Side-chain substitutions in a nanobody against cytochrome b561

The starting design was a 121-residue nanobody (VHH) modelled against cytochrome b561 from Pseudomonadota, possibly just one domain of that protein. Nothing was measured: every structure and every effect on binding was computed.

Target sequence: MLNSTAQIETSNPSRLIRRLCKHWSHKFEVSFDDQQGRIAFGEAQCLLTAGTGSLTAQVQTEDEAQLTRMETVVADHLQRMSADETFNFVWQR

Starting nanobody: QVQLVESGGGLVQPGGSLRLSCAASGRGFSKFIINWVRQPPGKGLEWVSGITASGTKKTYADSVEGRFTIIRDNDKKMVYLQMTSLKTEDTAVYYCAKGIYDGDYQLLTYEGQGTQVTVSS

The predicted pose of the binder on its target:
């Protein structure tokens, strides 16, 4: 199991969780509340955790190439879910 | 590692029906999201339908909604595409693929030869 984690600063981590999870809920199995979100991409998953002024995104998969692609996909989607914030993703493995 | 092999294509008249099969071998089939994609003559690949690992979510391209049904049997390691009310524009090679399709991004893996569907009078 491979993991990659990024933490971003945001004024509203719960809104980002809700918007991202709702965006993908028609296509993927998703569960979320104001503090946590999980999106199942088959053999991969994305976990979202709200902190104080922050959001932590974690991607897990068995495949390194898939991990790299999912980092990009998750970062791009989180950036699109924000109206006025610009995020700097530093993925740590 | 899972390998996917398509079958069940053929020649059918407009309005007809056909069921495609996707047989899996190897490990972990029940963990994968499975999709059908197709390649019409002289055109690029077009996503058709997808089904989650548990089978609880099924999605379809607008052009096939209401006519095609994706079905999964994890015990038999099979995915099917039941096609009805076929039109000439459904003519294509159909492929079964594991992975993710999101409109803007796709992480699909397919290695089979596909199965030809021809809808013609």

Residues are numbered sequentially along each chain, not by an antibody scheme. The nanobody set Ile33 and Ile100 against a hydrophobic patch formed by the target's Phe28 and Phe41. Its Thr52, Ser54 and Thr56 hydrogen-bonded to Glu29 in a target loop, while its Asp102, Asp104, Tyr105 and Leu107 met the target's helices. This design was the first baseline, meaning the best design so far, from which each mutant was made and against which it was judged.

1. The nanobody's Ile33 and Ile100 both changed to Leu. Both had rested on target Phe28 and Phe41, with Ile33 also touching Gly42 and Ile100 reaching Met70. The predicted binding verdict was strongly unfavorable. No reliable pose emerged. Leucine is as hydrophobic as isoleucine but branches differently, so shape probably mattered at one or both positions.

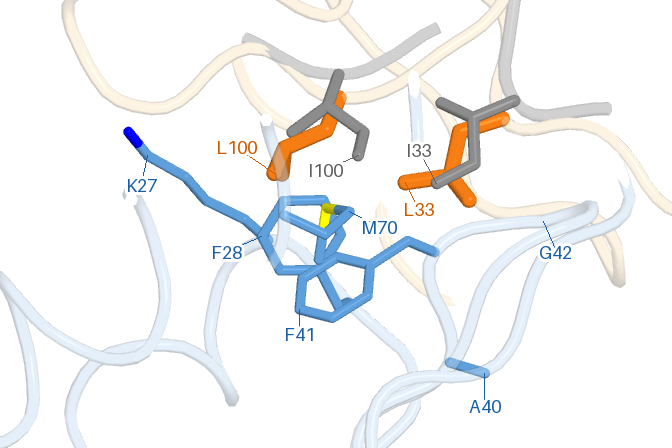
Ile33 to Leu and Ile100 to Leu beside target Phe28 and Phe41, with old side chains gray, new ones orange and target residues blue. Here and below, any dashes link polar atoms that lie close in one sampled model; only those that persist from model to model count as bonds in the text.

2. Tyr105 to Lys replaced a ring that lay against target Val73. The substitution was computed to be sharply affinity-reducing. The mutant could not be placed with confidence, and a flexible, charged chain may have been a poor cover for that nonpolar spot on the helix.

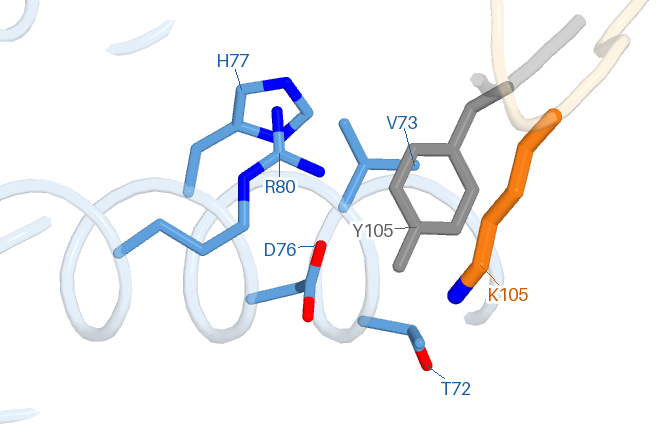
Tyr105 to Lys near target Val73, Asp76 and His77.

3. Ile33 to Met came with Lys57 to Ser. Ile33 had sat on the phenylalanine patch, and Lys57 had hydrogen-bonded to the backbone of target Ser25. Against the baseline, the pair was predicted to make a much poorer binder. Its placement was uncertain, and neither substitution could be blamed individually.

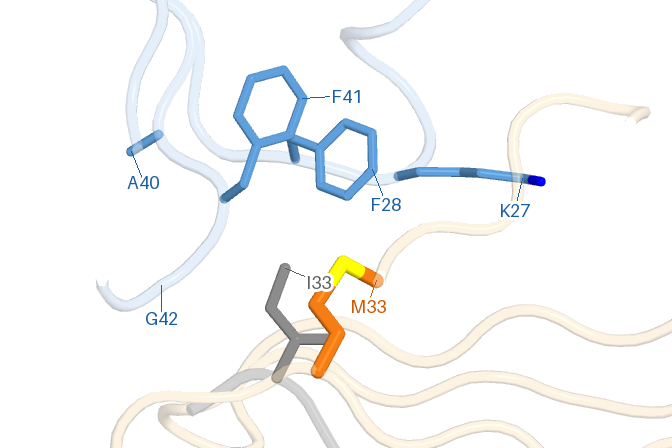
Ile33 to Met beside target Phe28, Phe41 and Gly42.

4. Tyr101 to Asp altered a residue whose backbone hydrogen-bonded to target Lys27. In the model it appeared highly detrimental to binding. No dependable pose remained. Aspartate can make the same backbone bond, so that contact did not explain the loss.

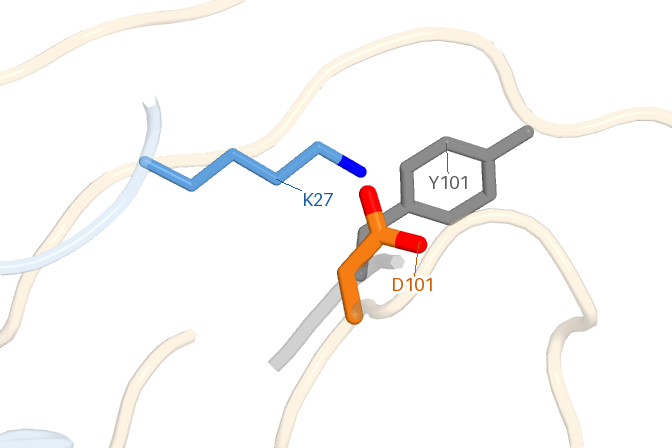
Tyr101 to Asp next to target Lys27.

5. Ile100 to Leu was paired with Tyr105 to Met, changing residues that touched the phenylalanine patch and target Val73, respectively. The computed verdict on binding was heavily unfavorable. The complex was poorly defined. Both replacements were hydrophobic, which suggested that nonpolar character alone was not enough.

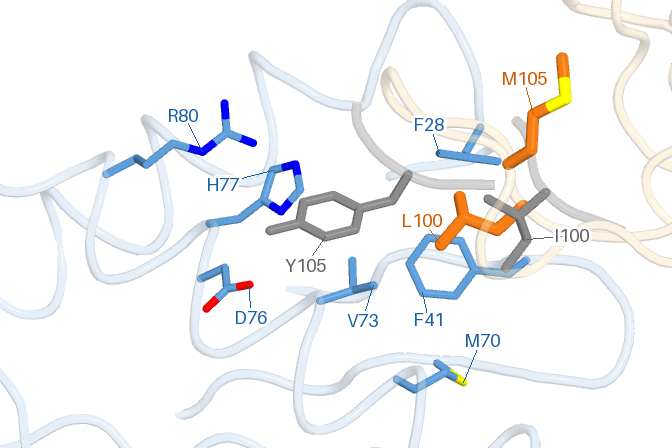
Ile100 to Leu and Tyr105 to Met with target Phe28, Phe41 and Val73.

6. Thr59 to Tyr accompanied Ile100 to Glu. Thr59 had leaned on target Lys27, and Ile100 on Phe28, Phe41 and Met70. The prediction marked the pair as severely affinity-reducing. There was no trustworthy pose. Burying a carboxylate in the hydrophobic patch was a plausible cost, although the tyrosine may also have contributed.

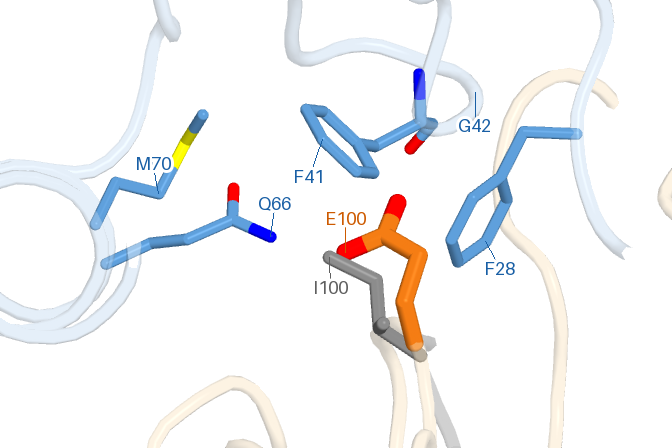
Ile100 to Glu facing target Phe28, Phe41 and Met70.

7. Lys31 to Asn and Phe32 to Tyr changed two neighbors of target Glu43. Lys31 had bonded to it backbone to backbone, and Phe32 had pressed against it. The mutant was predicted to bind far more weakly than the baseline. It had no well-defined pose, and the two effects could not be separated.

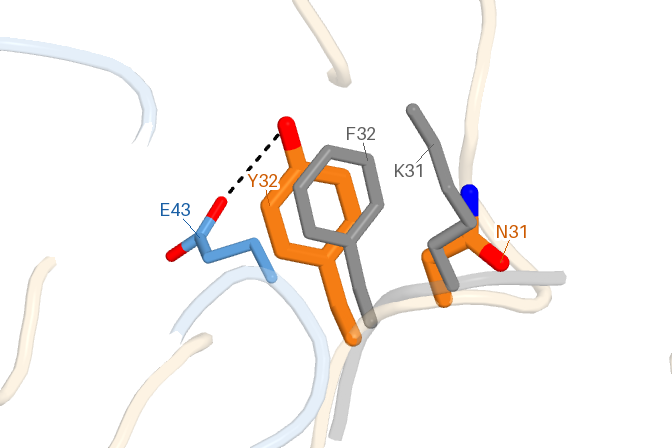
Lys31 to Asn and Phe32 to Tyr beside target Glu43.

8. Phe32 to Asn exchanged the ring on target Glu43 for a small amide. This appeared detrimental to predicted binding. The model offered no convincing arrangement, perhaps because asparagine lacked the ring's broad nonpolar face.

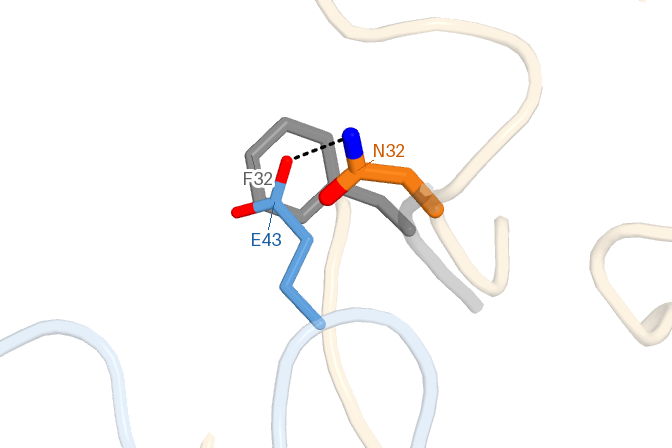
Phe32 to Asn beside target Glu43.

9. Thr52 to Ser came with Asp104 to Lys. Thr52 had touched and hydrogen-bonded to target Glu29, and Asp104 had formed a salt bridge with target Arg80. The modelled binding verdict was very unfavorable. No secure pose resulted. Lysine may have repelled Arg80, but the loss of threonine's methyl group could also have mattered.

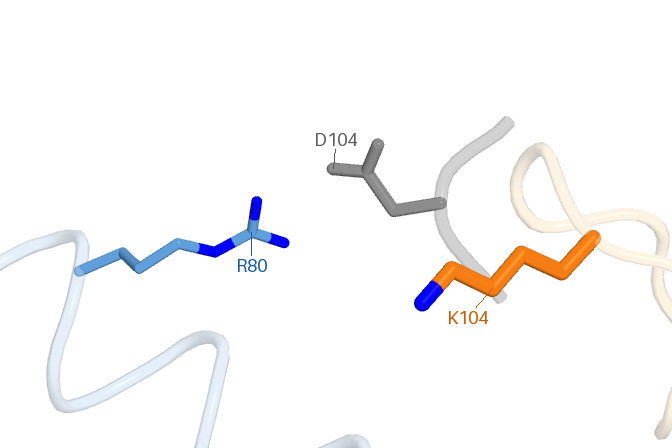
Asp104 to Lys near target Arg80, with the mutant laid onto the baseline's pose.

10. Phe32 to Asp replaced the ring against target Glu43 with an acid. It was computed to be affinity-reducing. The pose was again unresolved. Like charges may have repelled, but neutral asparagine had also fared worse, making lost packing the simpler inference.

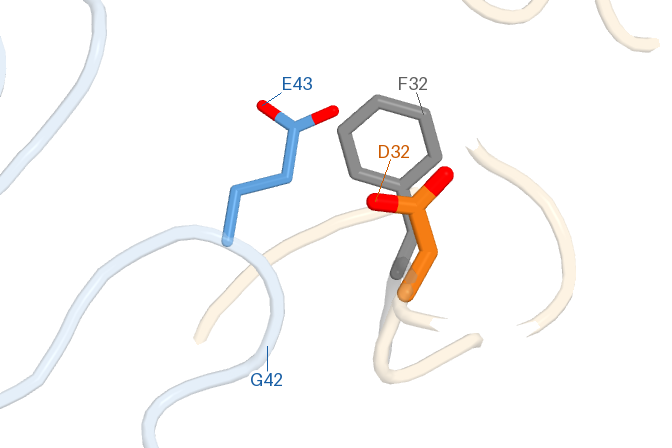
Phe32 to Asp near target Gly42 and Glu43.

11. Thr56 to Arg was combined with Ile100 to Trp. Thr56 had hydrogen-bonded to target Glu29, and Ile100 had covered Phe28, Phe41 and Met70. The pair was predicted to make a better binder, and it became the baseline. Arg56 formed a salt bridge with Glu29, while Trp100 kept isoleucine's contacts and extended to target Val73. The nanobody's Thr59 also gained contact with target His26. Charge pairing and fuller coverage of the patch could each have helped.

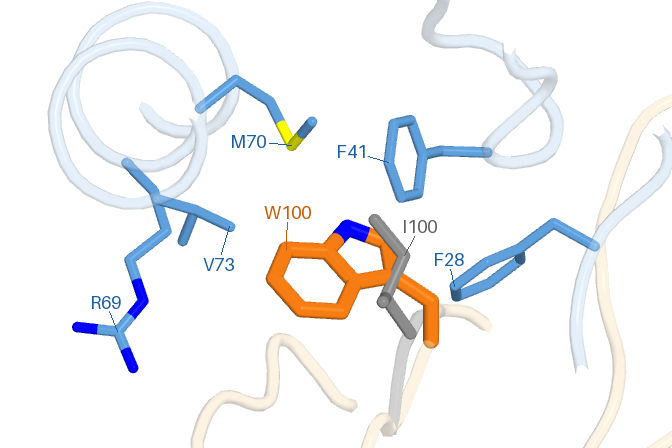
Ile100 to Trp among target Phe28, Phe41, Met70 and Val73.

12. Tyr101 to Arg came with Leu107 to Ile. Tyr101 had its backbone bond to target Lys27, and Leu107 by now rested on target Gln66. Together they appeared inconsequential for predicted binding, and neither was kept. Arg101 only grazed target Lys27 and Phe28, while Ile107 touched Gln66 and Arg69. Elsewhere, Thr52 met target Phe28 and the Ser54 backbone bonded to target Glu29, but Thr59 left target His26. Gains and losses may have cancelled.

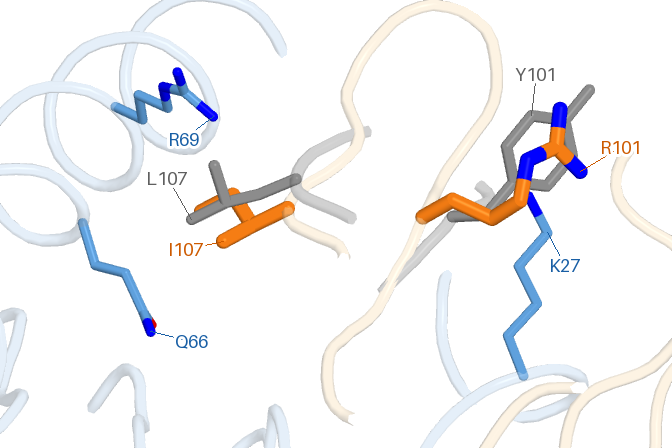
Tyr101 to Arg and Leu107 to Ile with target Lys27, Gln66 and Arg69.

13. Gln106 to Asn shortened a residue that only brushed target Arg69. The predicted binding verdict was neutral, so Gln106 stayed. Asn106 had no consistent partner, and the nanobody's Thr59, Asp102 and Leu107 lost contacts with target His26, Trp24 and Gln66, respectively. The glutamine side chain probably contributed little.

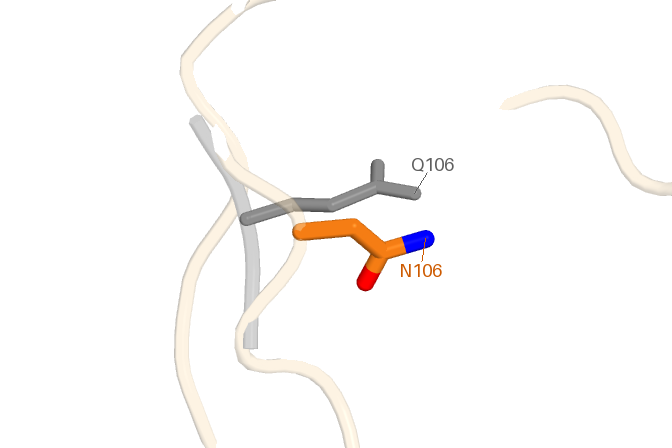
Gln106 to Asn, with no target residue close enough to be drawn.

14. Lys57 to Ile removed the side chain that hydrogen-bonded to the backbone of target Ser25. It was computed to be affinity-enhancing and joined the baseline. Ile57 lay along target Lys27, Phe28 and Glu29, and the nanobody's Asp102 gained packing against Lys27. The Thr59 contact with target His26 and the Tyr101 backbone bond were lost. A compact nonpolar side chain probably fitted this loop better than a flexible cation near the target's own lysine.

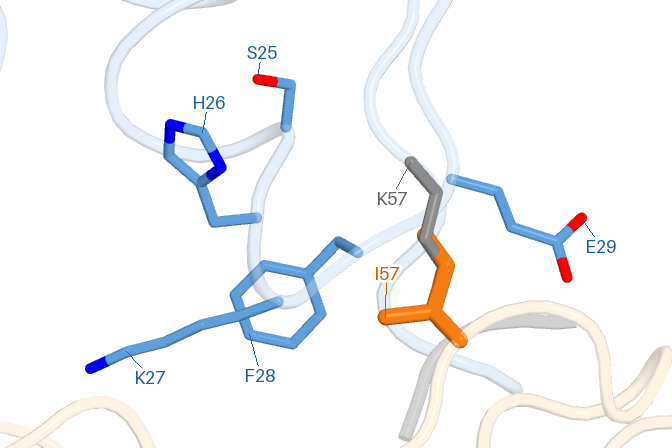
Lys57 to Ile along target residues Ser25 to Glu29.

15. Trp100 to Ile restored the starting residue where tryptophan had touched target Phe28, Phe41, Met70 and Val73. Against the baseline, this was predicted to give a poorer binder, so Trp100 stayed. Isoleucine held the rest of the patch but missed Val73, and Asp102 lost its packing against target Lys27. This mutant isolated a benefit of tryptophan, likely its greater reach.

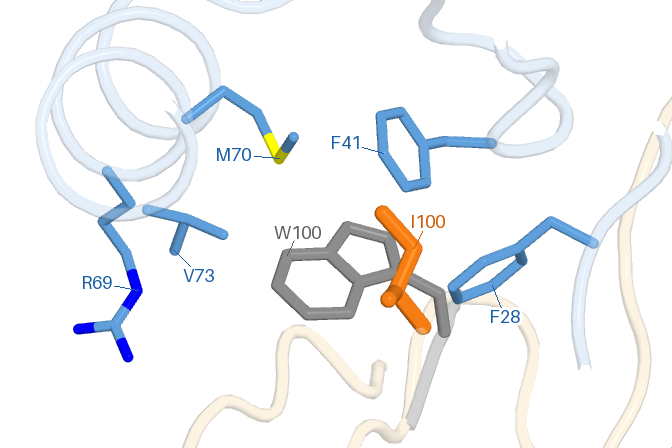
Trp100 to Ile among target Phe28, Phe41, Met70 and Val73.

16. Leu107 to Phe enlarged a side chain resting on target Gln66. It appeared beneficial to modelled binding and was kept. Phe107 spread across target Asp63, Ala65 and Gln66, although Trp100 lost contact with target Met70 and Asp102 no longer packed against target Lys27. The flat ring probably covered the start of that helix more fully.

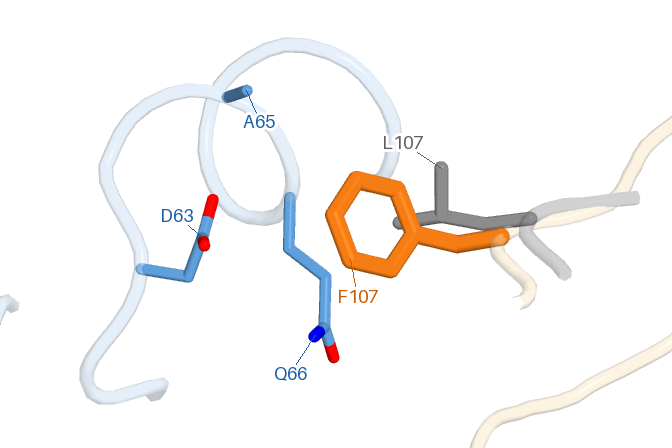
Leu107 to Phe against target Asp63, Ala65 and Gln66.

The best design carried Thr56 to Arg, Lys57 to Ile, Ile100 to Trp and Leu107 to Phe. It was predicted to bind far better than the start, with a confidently modelled interface.

Final nanobody: QVQLVESGGGLVQPGGSLRLSCAASGRGFSKFIINWVRQPPGKGLEWVSGITASGRIKTYADSVEGRFTIIRDNDKKMVYLQMTSLKTEDTAVYYCAKGWYDGDYQFLTYEGQGTQVTVSS

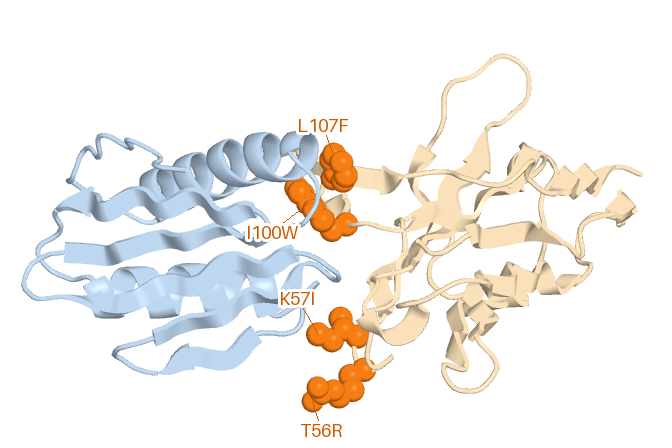
The whole final complex, with the target pale blue, the nanobody pale orange and side chains that differ from the start as orange spheres.

The predictions favored a hydrophobic center over target Phe28 and Phe41, supplied by the nanobody's branched Ile33 and large aromatic Trp100. Along the target loop from Lys27 to Glu29, they favored nonpolar Ile57, with Thr52, Ser54 and Arg56 as polar partners for Glu29, though the arginine was never tested alone. Aromatic rings suited the edges: Phe32 on target Glu43, Tyr105 on target Val73, Asp76 and His77, and Phe107 near target Gln66. Acidic Asp102 hydrogen-bonded to target Trp24 and His77 and formed a salt bridge with Lys27.

The predictions argued against small polar residues at nanobody position 32, aspartate at 101 and lysine at 105. Reshaping Ile33, placing leucine or glutamate at 100, and reversing the charge at 104 also looked risky, but that evidence came only from paired substitutions.